The target was flavodoxin from Flavobacteriia.

Target sequence: MPRATIVYASWTGNSEEIAEYLAESFQKLNVDVRLSECQQIDAKDLLDADICVVSTYTFGSRGDLPDEIVGFYFDLEKVDLTGRVFGATGSGEEFYGYFCKSVDDFDKQFEKTGAVRGAEPLKIELNPSEEDEKRLDEFAKSLLDTWEGLKK

Starting minibinder sequence: MSRQKIRRLIKRSLRESKQLKYLEKFIPPEELEEAQKDKKKFHKALLKYGIGPQDVYMPVDEEELEEKTDKVYNQ

Here is the predicted structure of the unmutated complex.
């Protein structure tokens, strides 16, 4: 049974809700899920997972990383995740010119680890709609399919 | 509707209620009323008053969540 770890940072609950939906989607796919708020987990703990996901929000007018996940972000490049699959997702607002920039930041940071991208960055405006839930289901399936492809 | 979906919606509602009670201390009533109309206005108001994630991240009481979820699911 593959294992997924989903790490989240959430401002008003949107990115947490996204992470919770993904956990449910993975469980339906028979993936064992660890769901953790970013301050309760270290980047090295991703070594225990086959599939690594971050659900983050973008804060402020400059598209900054959440303060609470900055340490995790910088520690991530120091971890060798070769043989694992990654995906980045999260919530933001299209109103500012930095829509979900932190999602792109994590997508690029994961590339430094040696892990394989299992899905394109998934950017959701505010809390997930029913259509966004379908996008999240596809995201989870893509991550699992990519990991299964590596097992050959 | 699945129990998991009901739980997520109830959790959202409980969190939003706690956030509004906290924000009444910092945001003028007229602006807070406007902020409640949609999530974009809500986030904009938080940014205007410099309210950060630590001020509004409201963990939900898991016992209350499970009780309310069970009541709705079992109706």
């Amino acid at each position: 049974m593959p294992r997924a770890t989903i790490v989240y940072a959430s401002w008003t609950g949107n990115s947490e809700e996204i992470a919770e939906y993904l956990a449910e989607s993975f469980q339906k796919l028979n993936v064992d899920v660890r769901l953790s708020e970013c301050q309760q987990i270290d980047a090295k703990d991703l070594l225990d997972a086959d599939i690594c996901v971050v659900s983050t929000y973008t804060f402020g007018s400059r598209g900054d990383l959440p303060d609470e996940i900055v340490g995790f972000y910088f520690d991530l490049e120091k971890v060798d995740l070769t043989g694992r699959v990654f995906g980045a997702t999260g919530s933001g607002e299209e109103f500012y010119g930095y829509f979900c920039k932190s999602v792109d930041d994590f997508d690029k940071q994961f590339e430094k680890t040696g892990a394989v991208r299992g899905a394109e960055p998934l950017k959701i405006e505010l809390n997930p709609s029913e259509e966004d839930e379908k996008r999240l289901d596809e995201f989870a399936k893509s991550l699992l399919d990519t990991w299964e492809g590596l097992k050959k | 509707m699945s129990r998991q979906k009901i739980r997520r919606l109830i959790k959202r509602s409980l969190r939003e209620s706690k956030q509004l009670k906290y924000l009444e201390k910092f945001i003028p009533p007229e602006e807070l009323e406007e902020a409640q109309k949609d999530k974009k206005k809500f986030h904009k108001a938080l940014l205007k008053y410099g309210i950060g994630p630590q001020d509004v991240y409201m963990p939900v009481d898991e016992e209350e969540l499970e009780e309310k979820t069970d009541k709705v699911y079992n109706q």

All structures and binding outcomes described here were computed, and none has been measured.

The first variant made four replacements in the binder: His43Met, Lys44Asp, Gln54Ser and Val56Phe. His43, on helix 3, had packed against the target's Trp11 and hydrogen-bonded to its Thr12 and Glu93. Val56, in the following loop, also touched Trp11, while Lys44 and Gln54 only grazed the target. The variant probably bound about as strongly as the starting design, which remained the current lead. Met43 traded the hydrogen bonds for packing on target Phe95 and Tyr96, and Asp44 hydrogen-bonded to Tyr96, so gains and losses may have cancelled.

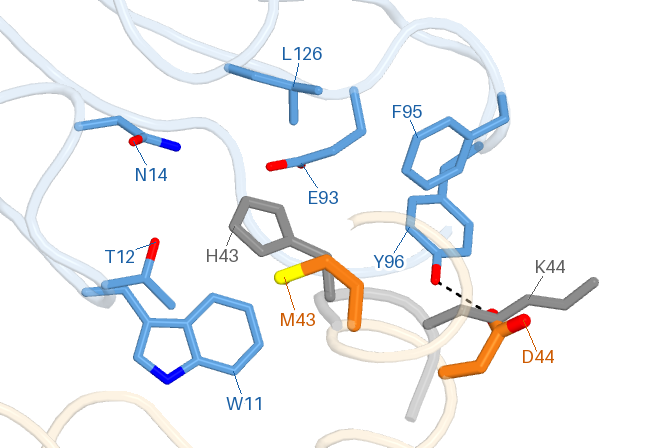
His43Met and Lys44Asp near target Trp11, Glu93 and Tyr96, with old side chains gray, new ones orange and target residues blue. Only one of the repeated predictions is pictured each time, with dashes for its possible hydrogen bonds; the text goes by what most predictions agree on, which may be fewer bonds.

Lys40Glu and Leu46Glu put two acids on helix 3, where Lys40 had formed a salt bridge with target Glu125 and Leu46 had rested on target Trp11. By the model's reckoning, this was a weaker binder than the current lead. It could not be placed reliably, but repulsion from Glu125 and a charge against the indole ring are both plausible costs.

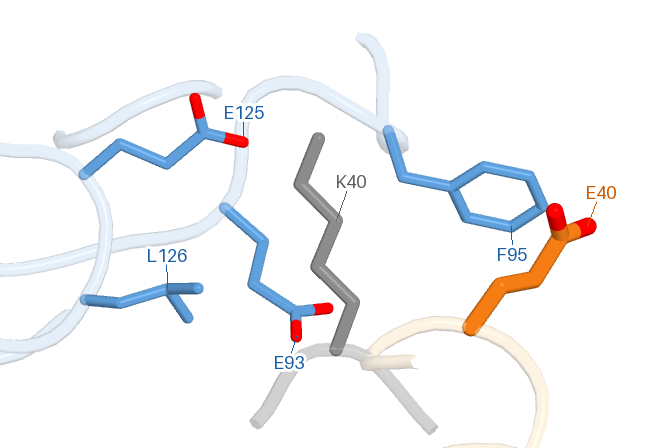
Lys40Glu, overlaid on the earlier pose, near target Glu125 and Leu126.

Gln4Lys and Arg8Val on helix 1 came with Gly52Val and Tyr57Val in the loop. Gln4 had touched target Glu24, and Arg8 had lain against target Tyr21 while pairing with Glu24 and Glu133; the loop residues made only glancing contacts. Predicted affinity turned out lower. No dependable pose emerged, and the loss of Arg8's salt bridges was only one possible cause.

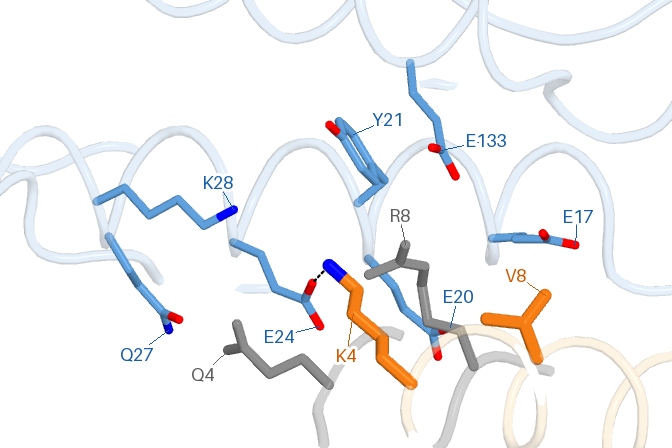
Arg8Val and Gln4Lys near target Tyr21, Glu24 and Glu133.

The next variant combined Gln4Pro, Glu31Asp, Lys39Asn and Lys44Ile. Gln4 had met target Glu24, and Glu31 on helix 2 had no steady partner. On helix 3, Lys39 had leaned on target Leu126 and Lys44 had brushed target Phe95. In the calculation the set helped binding, and this variant became the current lead. Asn39 hydrogen-bonded to the target's Asn14 and Asn127, including the latter's backbone, and Ile44 packed against Phe95. A short amide among polar groups and a hydrophobe beside a ring both make sense, though neither was tested alone.

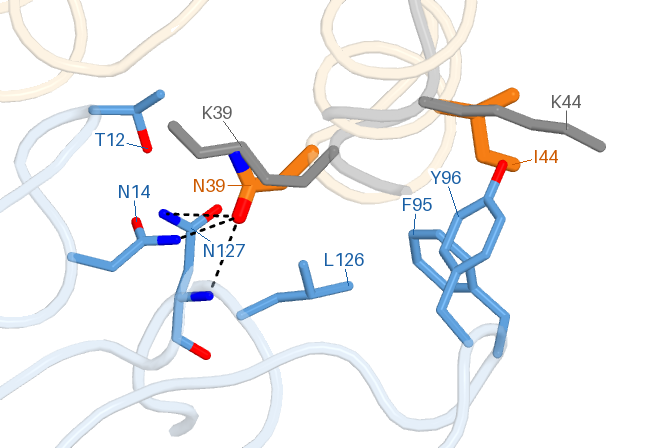
Lys39Asn and Lys44Ile near target Asn14, Phe95 and Asn127.

Arg8Asn and Leu47Val shortened both the arginine that bridged target Glu24 and Glu133 and the helix 3 leucine lying against target Trp11 and Phe95. This variant probably bound far less strongly. Its placement was uncertain, but both new side chains may have been too short to reach the old partners.

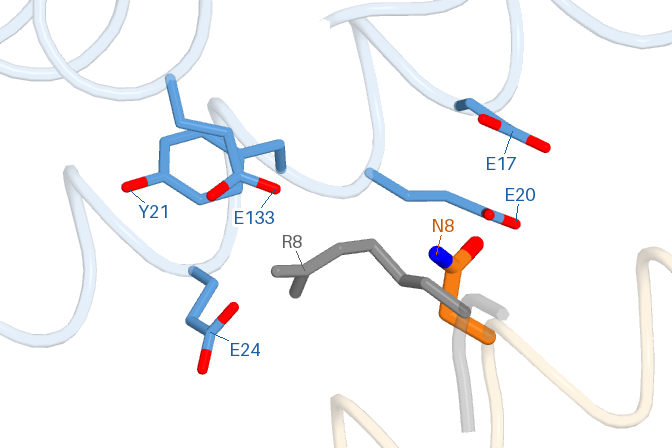
Arg8Asn near target Tyr21, Glu24 and Glu133.

Pro4Gln restored the original glutamine, alongside Tyr57Lys. The proline had just reached target Glu24, and the binder's Tyr57 had skimmed target Ser10, Trp11 and Glu16. The model rated this about as good a binder as the current lead, which was kept. Gln4 hydrogen-bonded to target Gln27 and Lys57 paired with target Glu68; such polar contacts may gain little over contact with water.

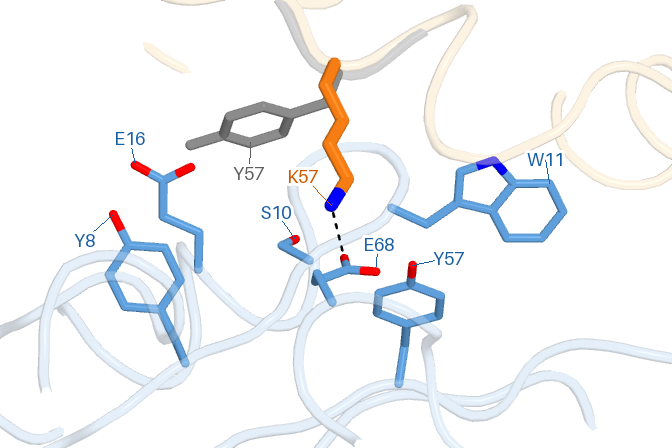
Tyr57Lys near target Trp11, Glu16 and Glu68.

Arg8Met, made alone, took away the charge facing target Glu24 and Glu133 while keeping a long side chain. Computed affinity fell sharply. Met8 lay against target Glu17 instead of Tyr21, both salt bridges were gone, and binder Lys5 lost its pairing with target Glu130. Length alone apparently could not satisfy this acidic patch.

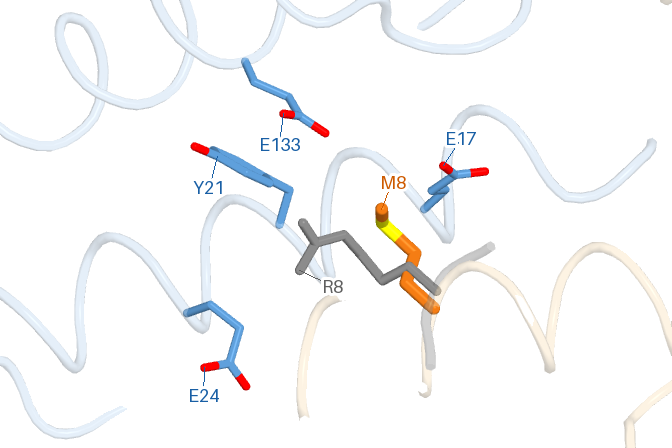
Arg8Met near target Glu17, Tyr21, Glu24 and Glu133.

Asn39Phe put a ring in place of the amide that bonded to target Asn14 and Asn127. The replacement hurt modelled binding. Phe39 packed against target Trp11, Glu93 and Leu126, but made no hydrogen bonds, and binder His43 lost some packing. This suggests that the site valued polar pairing over bulk.

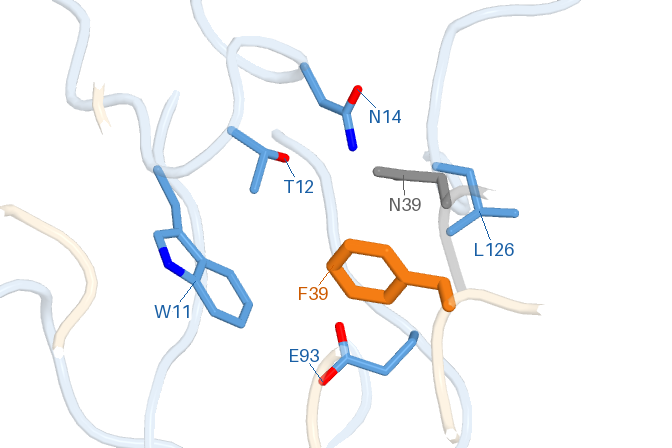
Asn39Phe, with the old binder overlaid on the new pose, near target Trp11, Asn14 and Leu126.

Gln19Met and Lys40Ile followed. Gln19, on helix 1, had hydrogen-bonded to the backbone of target Thr12, and Lys40 had stretched across target Phe95 and Leu126. The variant was expected to bind much less strongly. Met19 touched Thr12 without the hydrogen bond, Ile40 kept only Phe95, and binder Asn39 lost its bonds to target Asn14 and the Asn127 backbone. The damage seems to have spread through the neighbouring polar network.

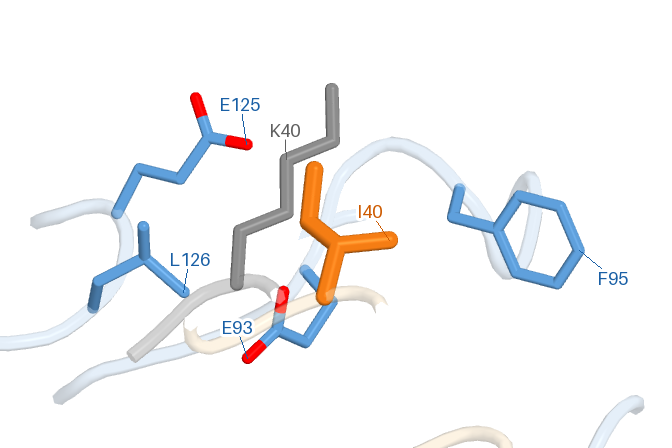
Lys40Ile near target Phe95 and Leu126.

Asn39Arg and Leu46Gln changed the partner of target Asn14 and Asn127 and the leucine on target Trp11. By the model's estimate, this was a far weaker binder than the current lead. Arg39 bonded to target Thr12 instead, and binder Gln19 lost its own bond there. Gln46 still touched Trp11. The arginine was perhaps too long for the site, and glutamine a poorer cover for the ring.

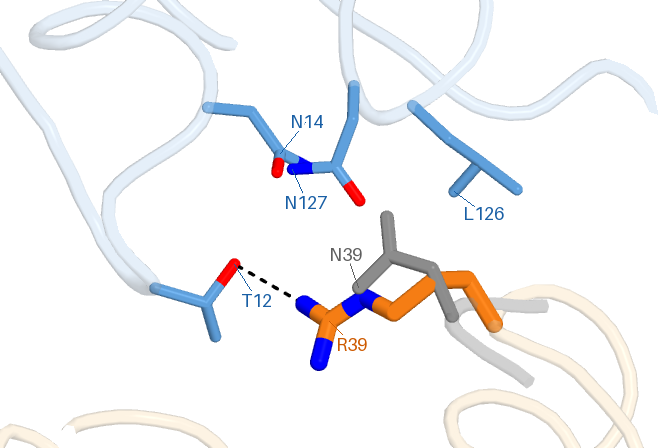
Asn39Arg near target Thr12, Asn14 and Asn127.

Arg8Ile and Ile44Val removed the arginine paired with target Glu24 and Glu133 and trimmed the side chain on target Phe95. Affinity was predicted to be lower. Val44 still reached Phe95, and Ile8 packed against target Glu17 and Tyr21. As with methionine, hydrophobic contact seemed unable to make up for the salt bridges.

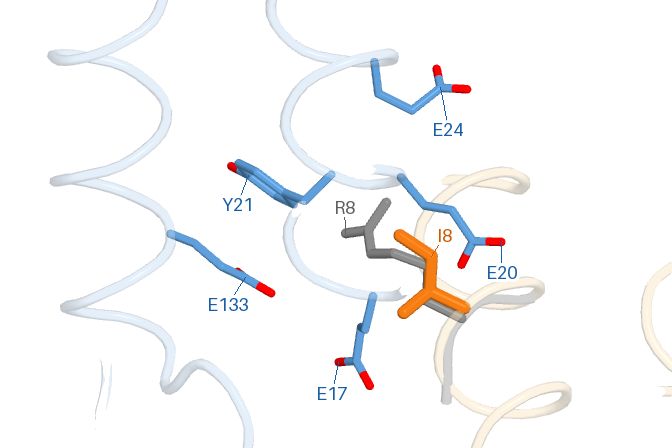
Arg8Ile near target Glu17, Tyr21 and Glu24.

Lys5Leu, Lys11Glu and Arg15Phe on helix 1 were joined by Tyr57Trp at a lightly engaged loop position. Lys5 had paired with target Glu130 and Glu133, Lys11 with target Glu16 and Glu20, and Arg15 with that same Glu16. Together the replacements badly hurt computed binding. The model found no convincing pose, plausibly because the helix had lost much of the charge that matched this acidic surface.

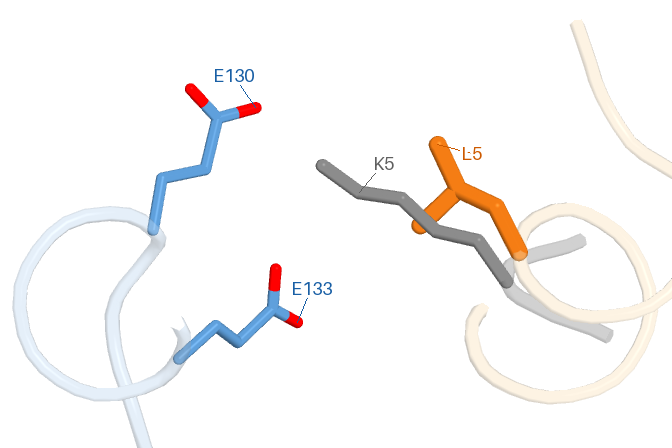
Lys5Leu, overlaid on the earlier pose, near target Glu130 and Glu133.

Leu47Arg replaced only the helix 3 leucine that touched target Trp11 and Phe95. This variant probably bound far more strongly, and it became the current lead. Arg47 kept both contacts and, on the target, added packing against Tyr96, a hydrogen bond to the Thr58 backbone and a salt bridge to Glu93. Its aliphatic stem likely did the leucine's job while the guanidinium satisfied polar groups among the rings.

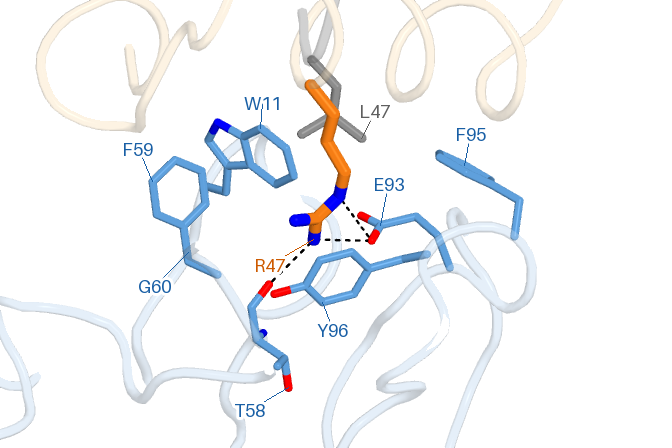
Leu47Arg near target Trp11, Thr58, Glu93, Phe95 and Tyr96.

Glu24Lys reversed a charge on the binder's helix 1, at a position with no lasting target contact. The model judged it about equal to the current lead, and it was not carried forward. Lys24 found no partner either, suggesting that added positive charge was not enough in itself.

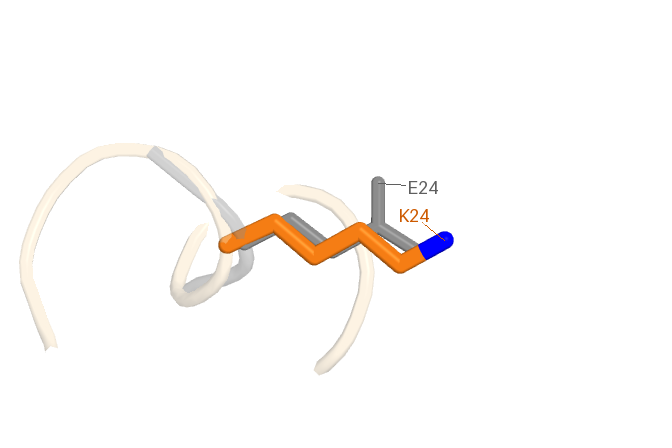
Glu24Lys on the binder, with no target residue close enough to draw.

Leu46Tyr enlarged a side chain resting on target Trp11, while Val56Ala shrank one that grazed Trp11 and Thr12. Predicted affinity came out much lower. Both new residues touched Trp11, but binder Asn39 lost its hold on target Asn14 and Leu126. The tyrosine may have nudged helix 3 out of place, although the two effects could not be separated.

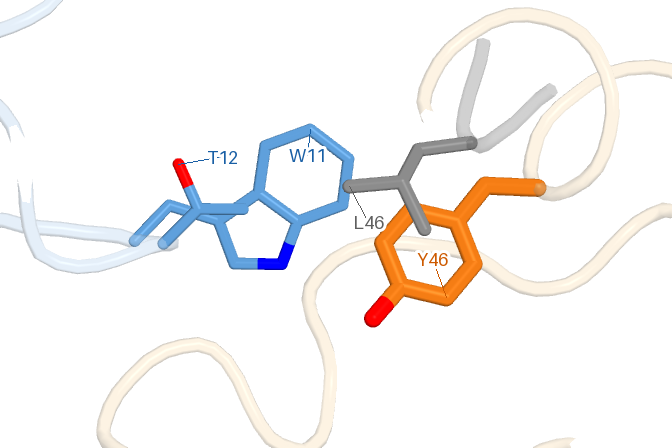
Leu46Tyr near target Trp11 and Thr12.

Arg15Lys, Lys40His, Ile44Tyr and Tyr57Leu came together. Arg15 had contacted target Gly13 and Glu16, and Lys40 and Ile44 had shared target Phe95. The binder's Tyr57 by now packed against target Ser10 and Trp11 and hydrogen-bonded to Glu16. The combination greatly weakened modelled binding. Lys15 kept the salt bridge and His40 bonded to target Glu93 and Glu125, but Tyr44 and Leu57 hardly reached the target. Lost packing around Phe95 and Trp11 may have outweighed the new bonds.

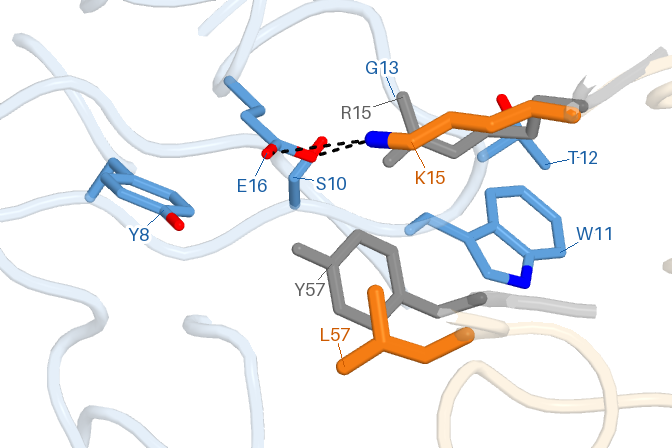
Tyr57Leu and Arg15Lys near target Ser10, Trp11, Gly13 and Glu16.

Another variant carried Arg8Glu, Phe42Ile, Ile44Val and Val56Ala. Arg8 had bridged target Glu24 and Glu133, Phe42 had covered target Thr12, Ile44 had met target Phe95, and Val56 had brushed target Trp11. It probably bound far less strongly. There was no trustworthy pose to inspect, but an acid facing two glutamates would be expected to repel them.

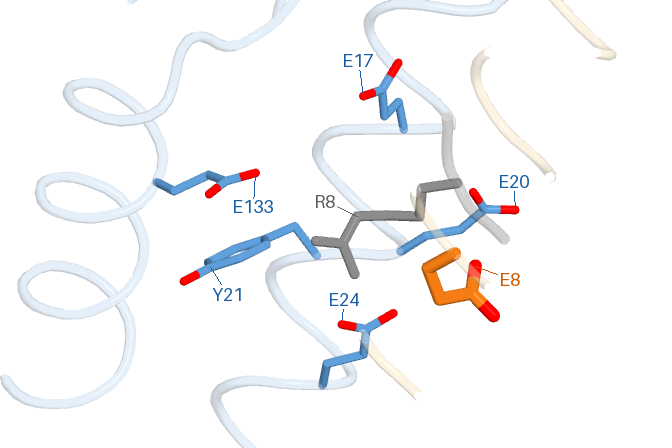
Arg8Glu, overlaid on the earlier pose, near target Glu24 and Glu133.

His43Asp was paired with Val56Gly. The valine's contacts were marginal, whereas His43 had nestled among target Trp11, Phe95 and Leu126, hydrogen-bonding to Thr12, Asn14 and Glu93. The model made this a much weaker binder than the current lead and could not settle on a pose. Aspartate would remove the ring and bring a like charge near Glu93, and glycine may have loosened the loop.

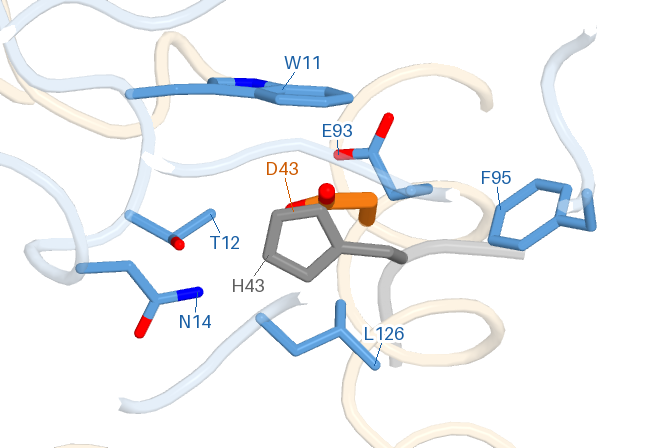
His43Asp, overlaid on the earlier pose, near target Trp11, Thr12 and Glu93.

Glu16Phe and Glu62Lys removed acids from the binder's helices 1 and 4, neither in steady contact with the target. Predicted affinity turned out higher, and the variant became the current lead. Neither new residue engaged the target, so the contacts do not explain the gain; reduced long-range repulsion from an acidic target is one possibility.

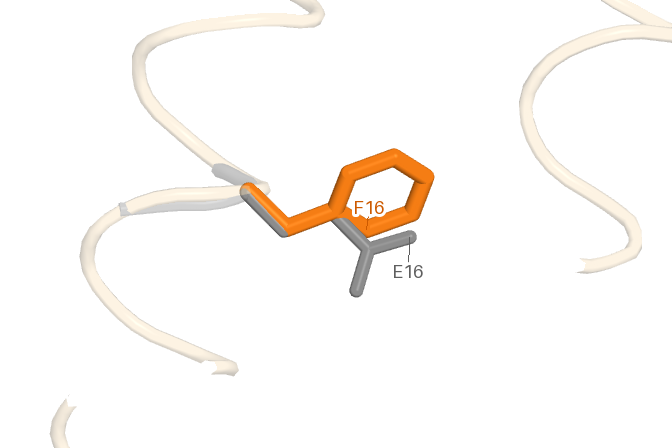
Glu16Phe on the binder, with no target residue close enough to draw.

That variant was the best overall and was predicted to bind far better than the starting design. It carried Gln4Pro, Glu16Phe, Glu31Asp, Lys39Asn, Lys44Ile, Leu47Arg and Glu62Lys.

Final sequence: MSRPKIRRLIKRSLRFSKQLKYLEKFIPPEDLEEAQKDNKKFHIALRKYGIGPQDVYMPVDKEELEEKTDKVYNQ

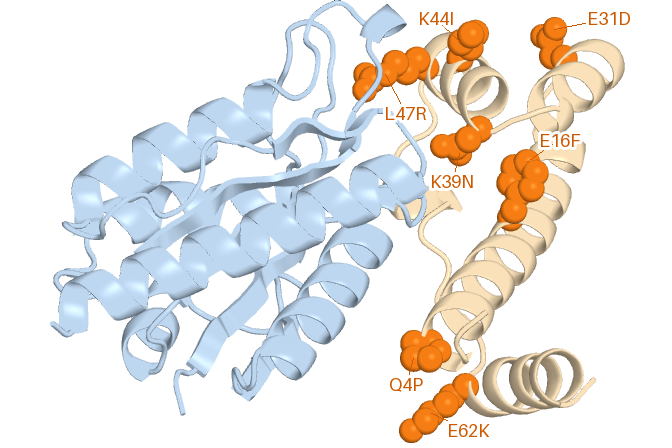
The final complex, with the target pale blue, the binder pale orange and side chains that differ from the start as orange spheres.

The predictions favored a binder with two kinds of surface. Helix 1 presented long basic side chains at positions 5, 8, 11, 12 and 15 to the target's glutamates, with the clearest evidence for Arg8. Helix 3 fitted the target's loops, using a small amide at 39 for Asn14 and Asn127, a side chain that packs well at 43, and aliphatic residues at 44 and 46 for Phe95 and Trp11. The strongest single gain came from arginine at 47, which could both lie against the target's rings and pair with its Glu93. The predictions went against uncharged residues at position 8, bulky ones at 39, and combinations that set acids opposite the target's acids or disturbed the hydrogen bonds of the binder's Asn39.